The target was an isochorismatase-like domain-containing protein.

Target sequence: MTKQALIIIDIQNDYFKGGNMELFKPEATLENVLQLEQRFKKDNQPILYIQHINEDSNAGFFIEGTEGVELRKELNPSEKDDIIVKHYPNSFLDTNLQSKLKELDAEQLVICGMMTHMCIDSTTRAAAELGYQPILIEDATATRSLEYSENKVNAEQVQTSFIAALQAFAQVESTNTFLK

Starting nanobody, numbered sequentially along the chain: EVQLVESGGGLVQPGGSLRLSCAASGVTVGDYVTGWFRQAPGKGREFVATHGADENDGRTNYADSVKGRFTISRDNAGNSVYLQMNSLRAEDTAVYYCLFLDLRNSGSFNPPGYWGQGTQVTVSS

Folding the sequences together gives this model.
């Protein structure tokens, strides 16, 4: 009844082992993202892949022309699936995401990907403000430890904090609950 | 004060080798993602290679144009990063810059990096 679109945000090599911005347990998150991808493909529901590219000459990760910027090879976009390039944390900013969602008549966004505290946070809030009633799949997101001044917050605490706050903007579910 | 000093550039024949060095002070190289970029006359700064921080097992990445010819390495004891350049070609002529990037504050949208002043590599007969 409600028309859903899956949004897979920034599942790119630099976030994985050996990348320039490796996250906490990114492979476990990828496994859940792939389950969501498989379900939406099986049900012939739309999937949008977001790729972040840093074009700044001072960039340290997601550098255009590197293996680090490429989507994970385990993802399986078809020719009809959109891959949307972005340059800011908010997937809607200066992209064609909203026009693509209107073409698909999407009413609700199912959001997964990386990083929980940055692109996921920014995109989820924007989706809510635009009326897309987001569902955030908490265990299909990943983050890393953060430090402010001398205060270090480990990745699990960062994850919990941002998911707790994002409940104000999105329905939060686990992969297993969503896929029931 | 963070300072990065590149050295090892120079004039070399096609097919030759050079080893670039980037000596760091004011930082511990293992805490940083480190790398090399280059800029040929009239062109933008091009990615060459990166070496991950210690927490990332130091994984390396290379631009397609240099794979198999260039090797990035890091010496934690000497607080330095190296670029071994083999089988050099005329198109490798550029100013080479080292980069140190602190990703521990990944809350920043585009965290700034520390750059060296550059070292010239010229590949010519």
């Amino acid at each position: 009844m409600t028309k859903q679109a899956l949004i897979i945000i920034d599942i790119q090599n630099d976030y994985f082992k050996g990348g320039n911005m490796e996250l906490f347990k990114p492979e476990a998150t990828l496994e859940n993202v792939l389950q969501l991808e498989q379900r939406f493909k099986k049900d012939n529901q739309p999937i949008l892949y977001i790729q972040h590219i840093n074009e700044d000459s001072n960039a340290g990760f997601f550098i255009e022309g590197t293996e680090g910027v490429e989507l994970r090879k385990e993802l399986n976009p078809s020719e009809k699936d959109d891959i949307i390039v972005k340059h800011y944390p908010n997937s809607f900013l200066d992209t064609n995401l909203q026009s693509k969602l209107k073409e698909l008549d999407a009413e609700q966004l199912v959001i997964c990907g990386m990083m929980t505290h940055m692109c996921i946070d920014s995109t989820t809030r924007a989706a809510a403000e635009l009326g897309y009633q987001p569902i955030l799949i908490e265990d299909a997101t990943a983050t890393r430890s953060l430090e402010y001044s001398e205060n270090k917050v480990n990745a699990e605490q960062v994850q919990t904090s941002f998911i707790a706050a994002l409940q104000a903007f999105a329905q939060v579910e686990s992969t297993n609950t969503f896929l029931k | 004060e963070v300072q990065l000093v590149e050295s090892g550039g120079g004039l070399v024949q096609p097919g030759g080798s050079l080893r670039l060095s980037c000596a760091a002070s004011g930082v511990t190289v293992g805490d940083y993602v480190t790398g090399w970029f280059r800029q040929a006359p009239g062109k933008g700064r091009e990615f060459v290679a990166t070496h991950g921080a210690d927490e990332n097992d130091g994984r390396t990445n290379y631009a397609d144009s240099v794979k198999g010819r260039f090797t990035i390495s890091r010496d934690n004891a000497g607080n330095s990063v190296y670029l071994q350049m083999n089988s050099l070609r005329a198109e490798d002529t550029a100013v080479y810059y080292c980069l140190f990037l602190d990703l521990r504050n990944s809350g920043s949208f585009n965290p700034p990096g520390y750059w060296g002043q550059g070292t010239q590599v010229t590949v010519s007969s």

All structures and effects described here were predicted by a model, and none was tested in the laboratory.

The first mutant put threonine in place of the binder's Asp57 in CDR2 and valine in place of Leu99 in CDR3. Computed binding went down. Asp57 had only grazed target Lys17, and Leu99 target Ala59, yet the mutant could not be placed reliably on the target. Such light contacts did not explain the loss, and the starting design remained the parent sequence.

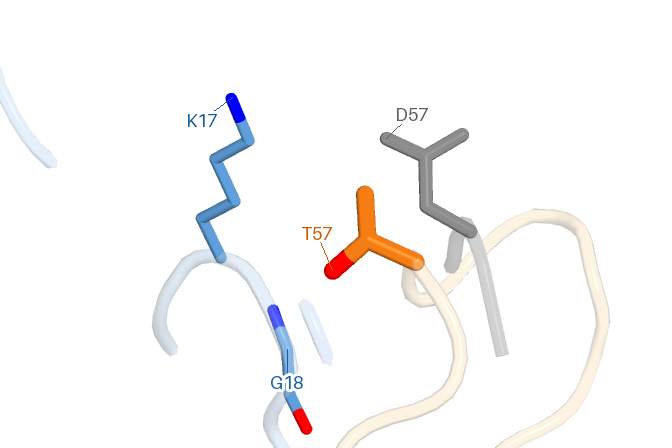
Threonine in place of Asp57, near target Lys17 and Gly18, with the old side chain gray, the new one orange and target residues blue. Each close-up shows one of several predicted models, with close polar atoms joined by dashes; the text follows the consensus of the predictions, so the two can differ.

Glutamate in place of Thr50, in CDR2, was predicted to be beneficial. Threonine had scarcely reached target Asn20, whereas glutamate hydrogen-bonded to it, probably because the longer side chain brought an acceptor within reach of the amide. The binder also gained packing on target Ser57, Asn58 and Thr66, while losing contacts with target Gly60 and Met21 and the salt bridge from its Glu55 to target Arg144. Glu50 joined the parent sequence.

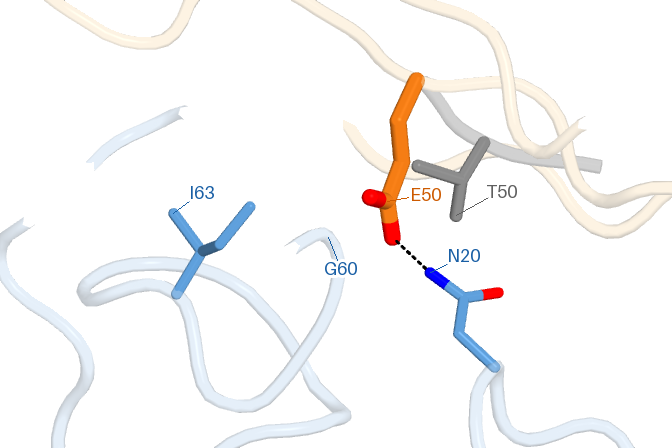
Glutamate in place of Thr50, with target Asn20, Gly60 and Ile63.

With valine in place of Pro111, in CDR3, the predicted effect was neutral. Proline had rested against target Ala59, while valine only brushed target Asn58. Another compact, nonpolar residue was apparently acceptable here, but it offered no advantage and proline stayed.

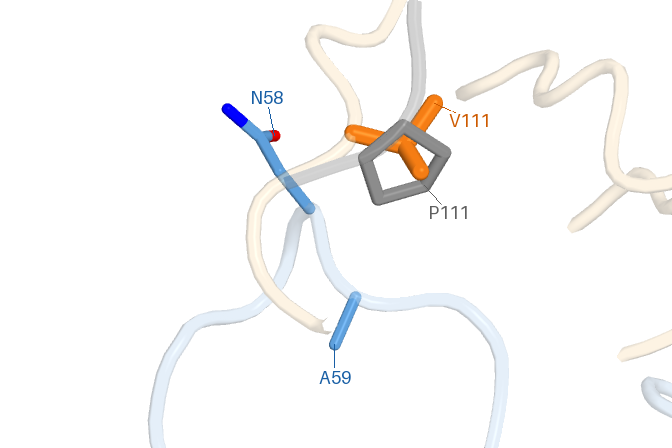
Valine in place of Pro111, with target Asn58 and Ala59.

Leucine in place of Pro111 produced a large predicted loss. Where proline had supplied packing on target Ala59, this mutant had no well-defined binding position. Since valine had been tolerated, the likely difficulty was leucine's extra length rather than removal of the proline ring. The parent sequence was kept.

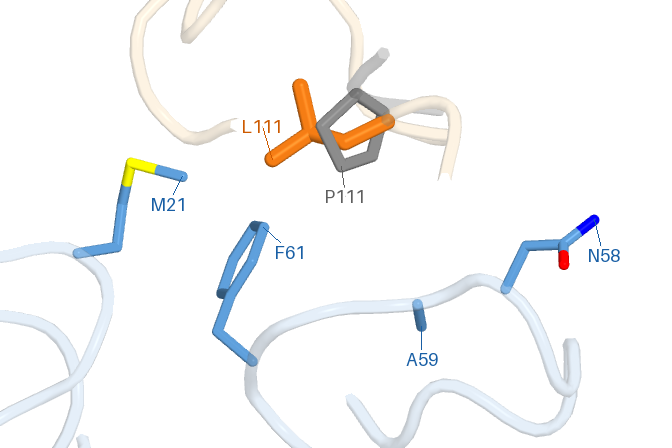
Leucine in place of Pro111, with target Met21, Asn58, Ala59 and Phe61.

A mutant with leucine in place of Arg59, in CDR2, underperformed in silico. Arginine had lain against target Gly18 and formed a salt bridge with target Glu67; with leucine, the binder's placement became uncertain. A hydrocarbon side chain cannot pair with a carboxylate, which plausibly accounted for the loss. Arg59 was retained.

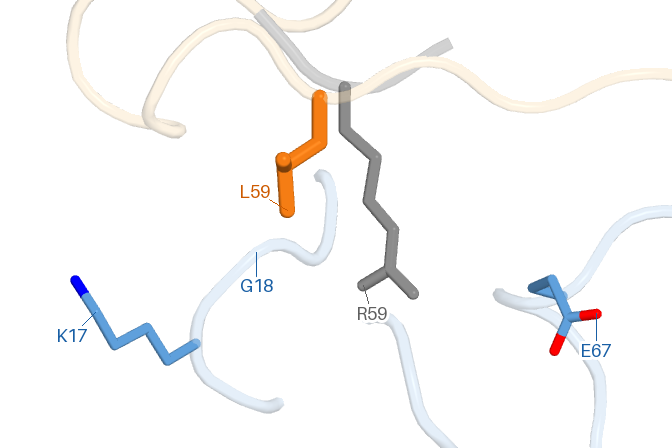
Leucine in place of Arg59, with target Lys17, Gly18 and Glu67.

Tryptophan in place of Arg104, in CDR3, sent computed binding sharply down. Arg104 had hydrogen-bonded through its backbone to target Arg144, and no dependable complex emerged for the mutant. Tryptophan has the same backbone groups, so its rigid bulk may have disturbed the loop that positioned them. The replacement was dropped.

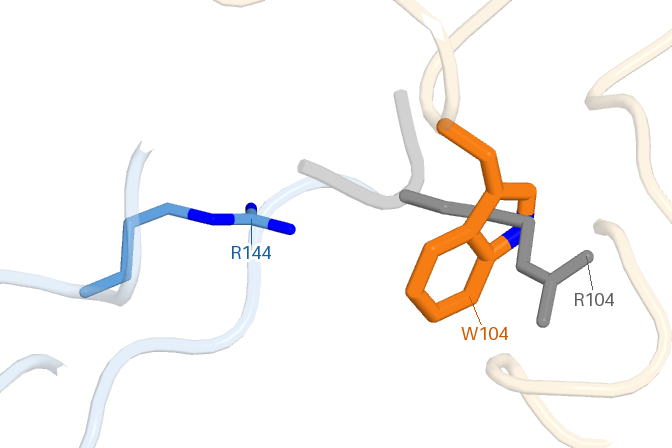
Tryptophan in place of Arg104, overlaid on the parent's pose, with target Arg144.

Histidine in place of Gly52 in CDR2, together with serine in place of Phe109 in CDR3, was predicted to be strongly deleterious. Gly52 had made only glancing contact with target Asn20, but Phe109 had nestled among target His52, Phe61, Pro89, Met118 and Cys119. The mutant lacked a convincing binding mode. Emptying that largely hydrophobic pocket was a likely cause, although crowding by the histidine could not be excluded. Neither replacement was kept.

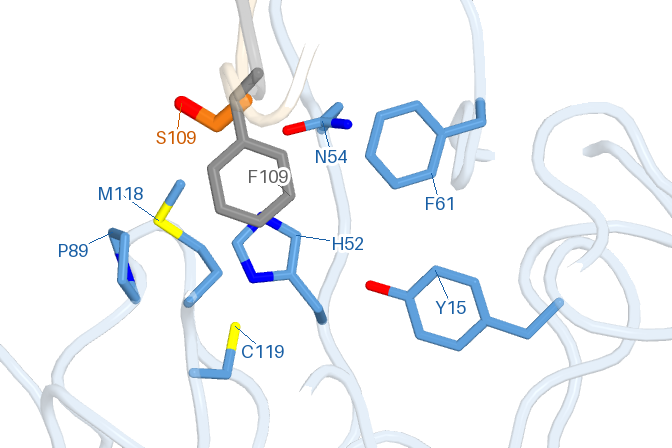
Serine in place of Phe109, with target residues including His52, Phe61, Pro89, Met118 and Cys119.

The next mutant carried glutamate in place of Val33 in CDR1 and aspartate in place of Gly52 in CDR2. The predicted effect was strongly negative. Val33 had packed against target Asn20, which Gly52 also skimmed, and the mutant's position was unresolved. Partly burying neighboring carboxylates may have cost both hydration and mutual repulsion, but their separate effects were unknown. Both were discarded.

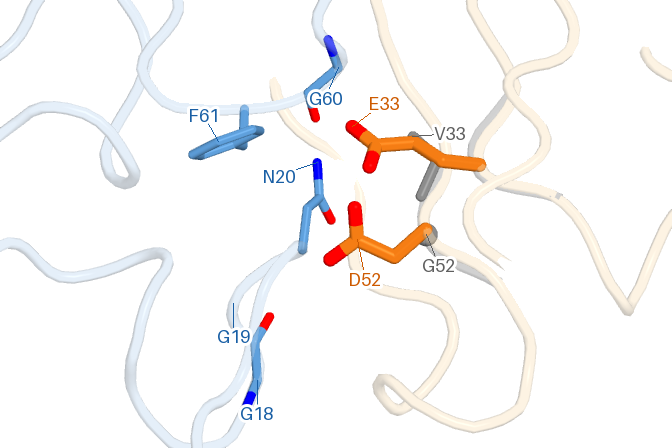
Glutamate in place of Val33 and aspartate in place of Gly52, overlaid on the parent's pose, with target Gly18, Gly19, Asn20, Gly60 and Phe61.

With glutamine in place of Leu99 and valine in place of Leu101, both in CDR3, computed binding went up. Leu99 had hardly engaged target Ser57 and Asn58, whereas glutamine hydrogen-bonded to the backbone of that serine. Packing at binder position 101 shifted from target Asn58 and Ala59 to target Gly60, and binder Leu103 gained contact with target Phe61. The new polar bond, a better fit of the smaller valine, or both could have helped. The pair entered the parent sequence.

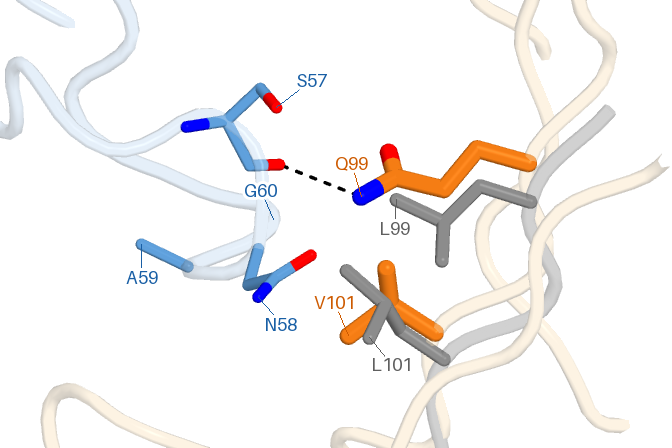
Glutamine in place of Leu99 and valine in place of Leu101, with target Ser57, Asn58, Ala59 and Gly60.

Lysine in place of Arg104 and serine in place of Pro111, both in CDR3, brought a large predicted loss. Arginine's faint contact with target Arg144 gave way to equally faint ones with target Ser145 and Glu147. Serine merely grazed target Asn58, where proline had packed against target Ala59. Binder Leu103 lost its backbone hydrogen bond to target Arg144, although binder Asn56, Asn105 and Ser106 gained hydrogen bonds. These gains perhaps failed to offset a less favorable loop shape. Neither replacement could be singled out, and neither was adopted.

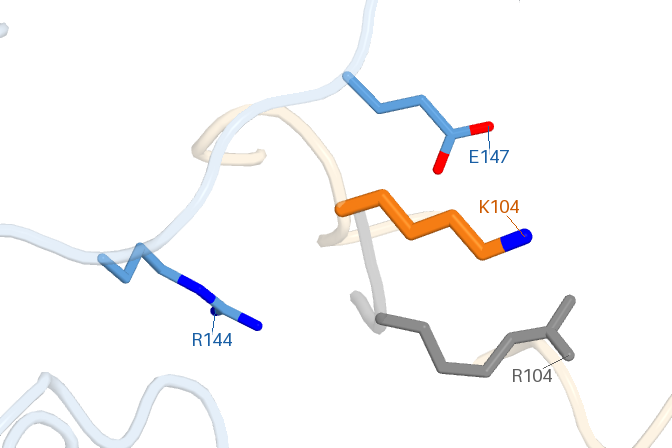
Lysine in place of Arg104, with target Arg144 and Glu147.

A mutant combining aspartate in place of Asn56 in CDR2 with glutamate in place of Leu103 in CDR3 underperformed badly in silico. Asn56 had hydrogen-bonded to the backbone of target Gly19, and Leu103 had packed against target Asn20, Gly60 and Phe61. No reliable arrangement was found afterward. Aspartate lacks asparagine's side-chain donor, and glutamate brought charge to a partly nonpolar patch, so either could have been responsible. The parent sequence stood.

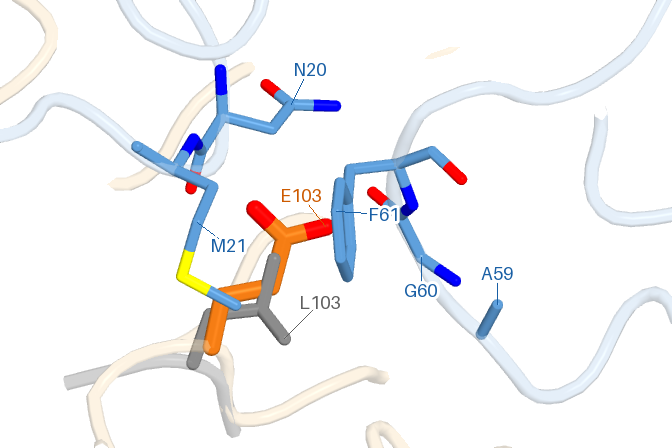
Glutamate in place of Leu103, overlaid on the parent's pose, with target Asn20, Met21, Ala59, Gly60 and Phe61.

Tyrosine in place of Glu55, in CDR2, gave a predicted gain. Having lost its salt bridge earlier, the glutamate had only brushed target Arg144. Tyrosine hydrogen-bonded to the backbone of target Asn20, and binder Asn56 gained a hydrogen bond to the same residue. Tyrosine's long reach and hydroxyl seemed to put an underused position to work, and it was carried forward.

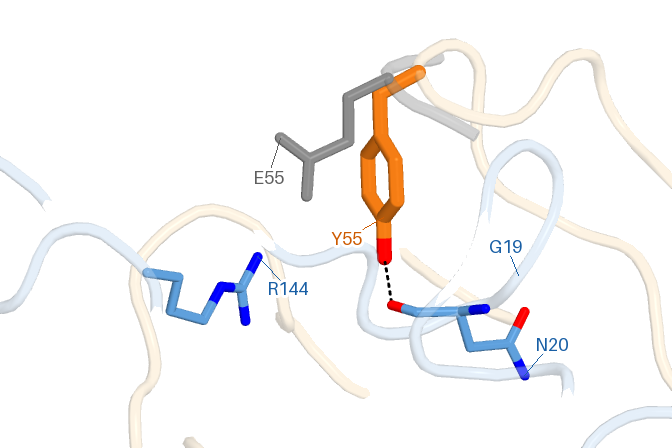
Tyrosine in place of Glu55, with target Gly19, Asn20 and Arg144.

For tyrosine in place of Leu103, in CDR3, the predicted effect was strongly negative. Leucine had fitted among target Asn20, Met21, Gly60 and Phe61, with its backbone bonded to target Arg144. The mutant could not be positioned with confidence, suggesting that this site suited a moderate aliphatic side chain better than a larger or more polar one. Leu103 stayed.

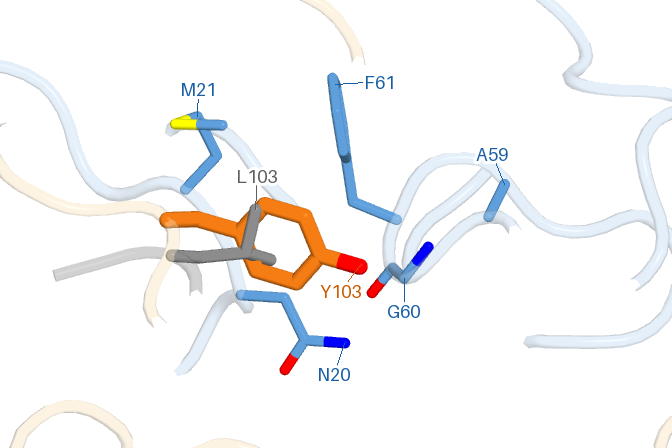
Tyrosine in place of Leu103, with target Asn20, Met21, Ala59, Gly60 and Phe61.

Glycine in place of Ser106, in CDR3, was predicted to be highly deleterious. The backbone hydrogen bond at this position switched from target Arg144 to target His117. Binder Gly107 lost its own bond to that histidine, while binder Asn105 gained one to the backbone of target Glu147. Glycine's flexibility may have let the loop slip into a poorer arrangement. Serine was retained.

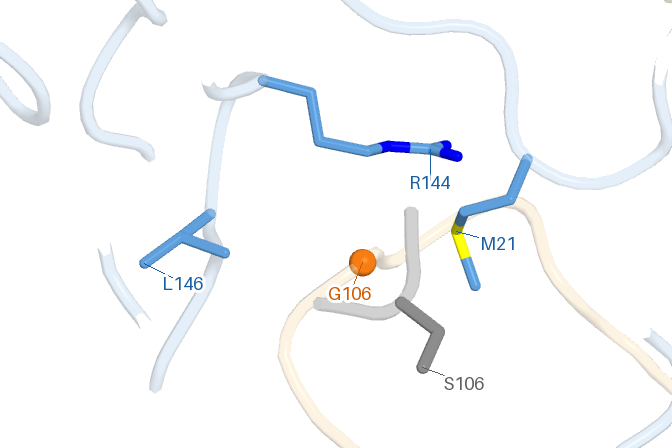
Glycine in place of Ser106, with target Met21, Arg144 and Leu146.

With lysine in place of Glu50 in CDR2 and glutamate in place of Gly107 in CDR3, computed binding went down steeply. Glu50 had hydrogen-bonded to target Asn20 and the Gly107 backbone to target His117, but the mutant yielded no trustworthy complex. Lysine removed an acceptor and reversed the charge, while glutamate added a side chain where there may have been little room. Their contributions were not separated, and both were set aside.

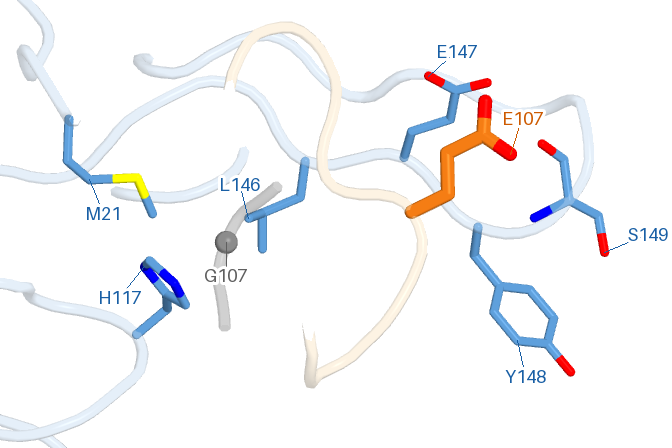
Glutamate in place of Gly107, overlaid on the parent's pose, with target Met21, His117 and Leu146 through Ser149.

Valine in place of Asn56, in CDR2, led to a predicted loss. Asparagine had packed against target Gly18 and hydrogen-bonded to target Asn20 and the backbones of target Gly18 and Gly19. Valine only skimmed the latter glycine, and binder Tyr55 lost its bond to the target Asn20 backbone. The amide appeared to support a network that a nonpolar side chain could not, and Asn56 remained.

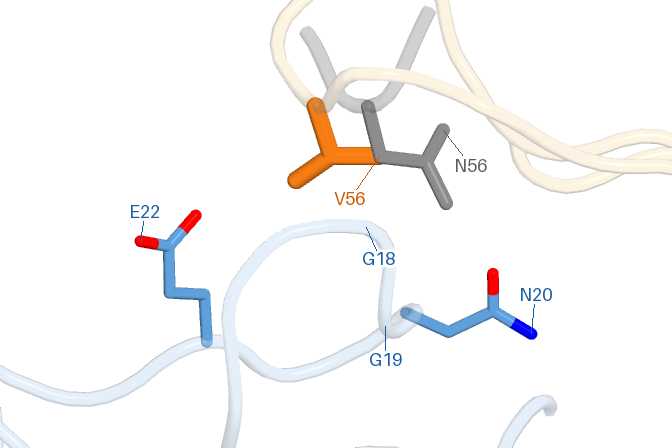
Valine in place of Asn56, with target Gly18, Gly19, Asn20 and Glu22.

The best design carried glutamate in place of Thr50, tyrosine in place of Glu55, glutamine in place of Leu99 and valine in place of Leu101. It far outperformed the starting nanobody in silico, with moderate confidence in its predicted interface.

Final sequence: EVQLVESGGGLVQPGGSLRLSCAASGVTVGDYVTGWFRQAPGKGREFVAEHGADYNDGRTNYADSVKGRFTISRDNAGNSVYLQMNSLRAEDTAVYYCQFVDLRNSGSFNPPGYWGQGTQVTVSS

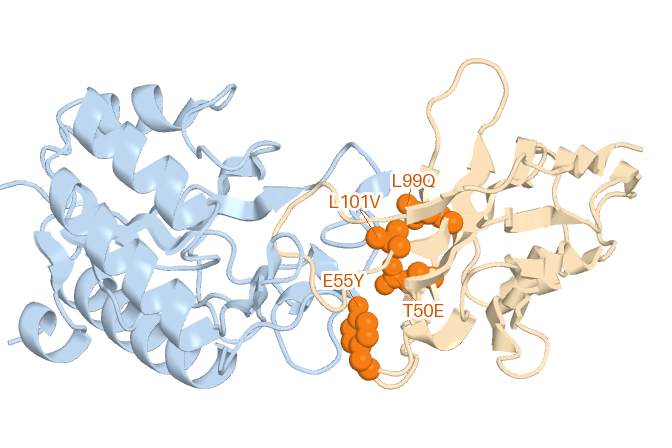
The whole final complex, with the target pale blue, the binder pale orange and the side chains that differ from the start as orange spheres.

Overall, the predictions favored a binder that met the target's Gly18 to Asn20 loop with hydrogen-bonding CDR2 side chains: Glu50, Tyr55 and Asn56. Binder Val33 packed beside them, and a positive Arg59 paired with target Glu67. In CDR3, they favored aromatic Phe109 in the pocket around target Phe61 and Met118, aliphatic Leu103 against target Met21 and Phe61, and polar Gln99 together with small Val101 along target Ser57 to Gly60. The backbone of binder Leu103, Arg104, Ser106 and Gly107 engaged target Arg144 and His117, and position 111 suited compact, nonpolar proline or valine. Framework Phe37, Phe47, Asn61 and Trp115 also made contacts, though none was varied.

The predictions argued against extra bulk at binder positions 103, 104 and 111, glycine at 106, and nonpolar replacements at 56 and 59. With less certainty, because the evidence came from paired replacements, they also disfavored new acidic residues at 33, 52, 56, 103 and 107, lysine at 50, and a small polar residue at 109.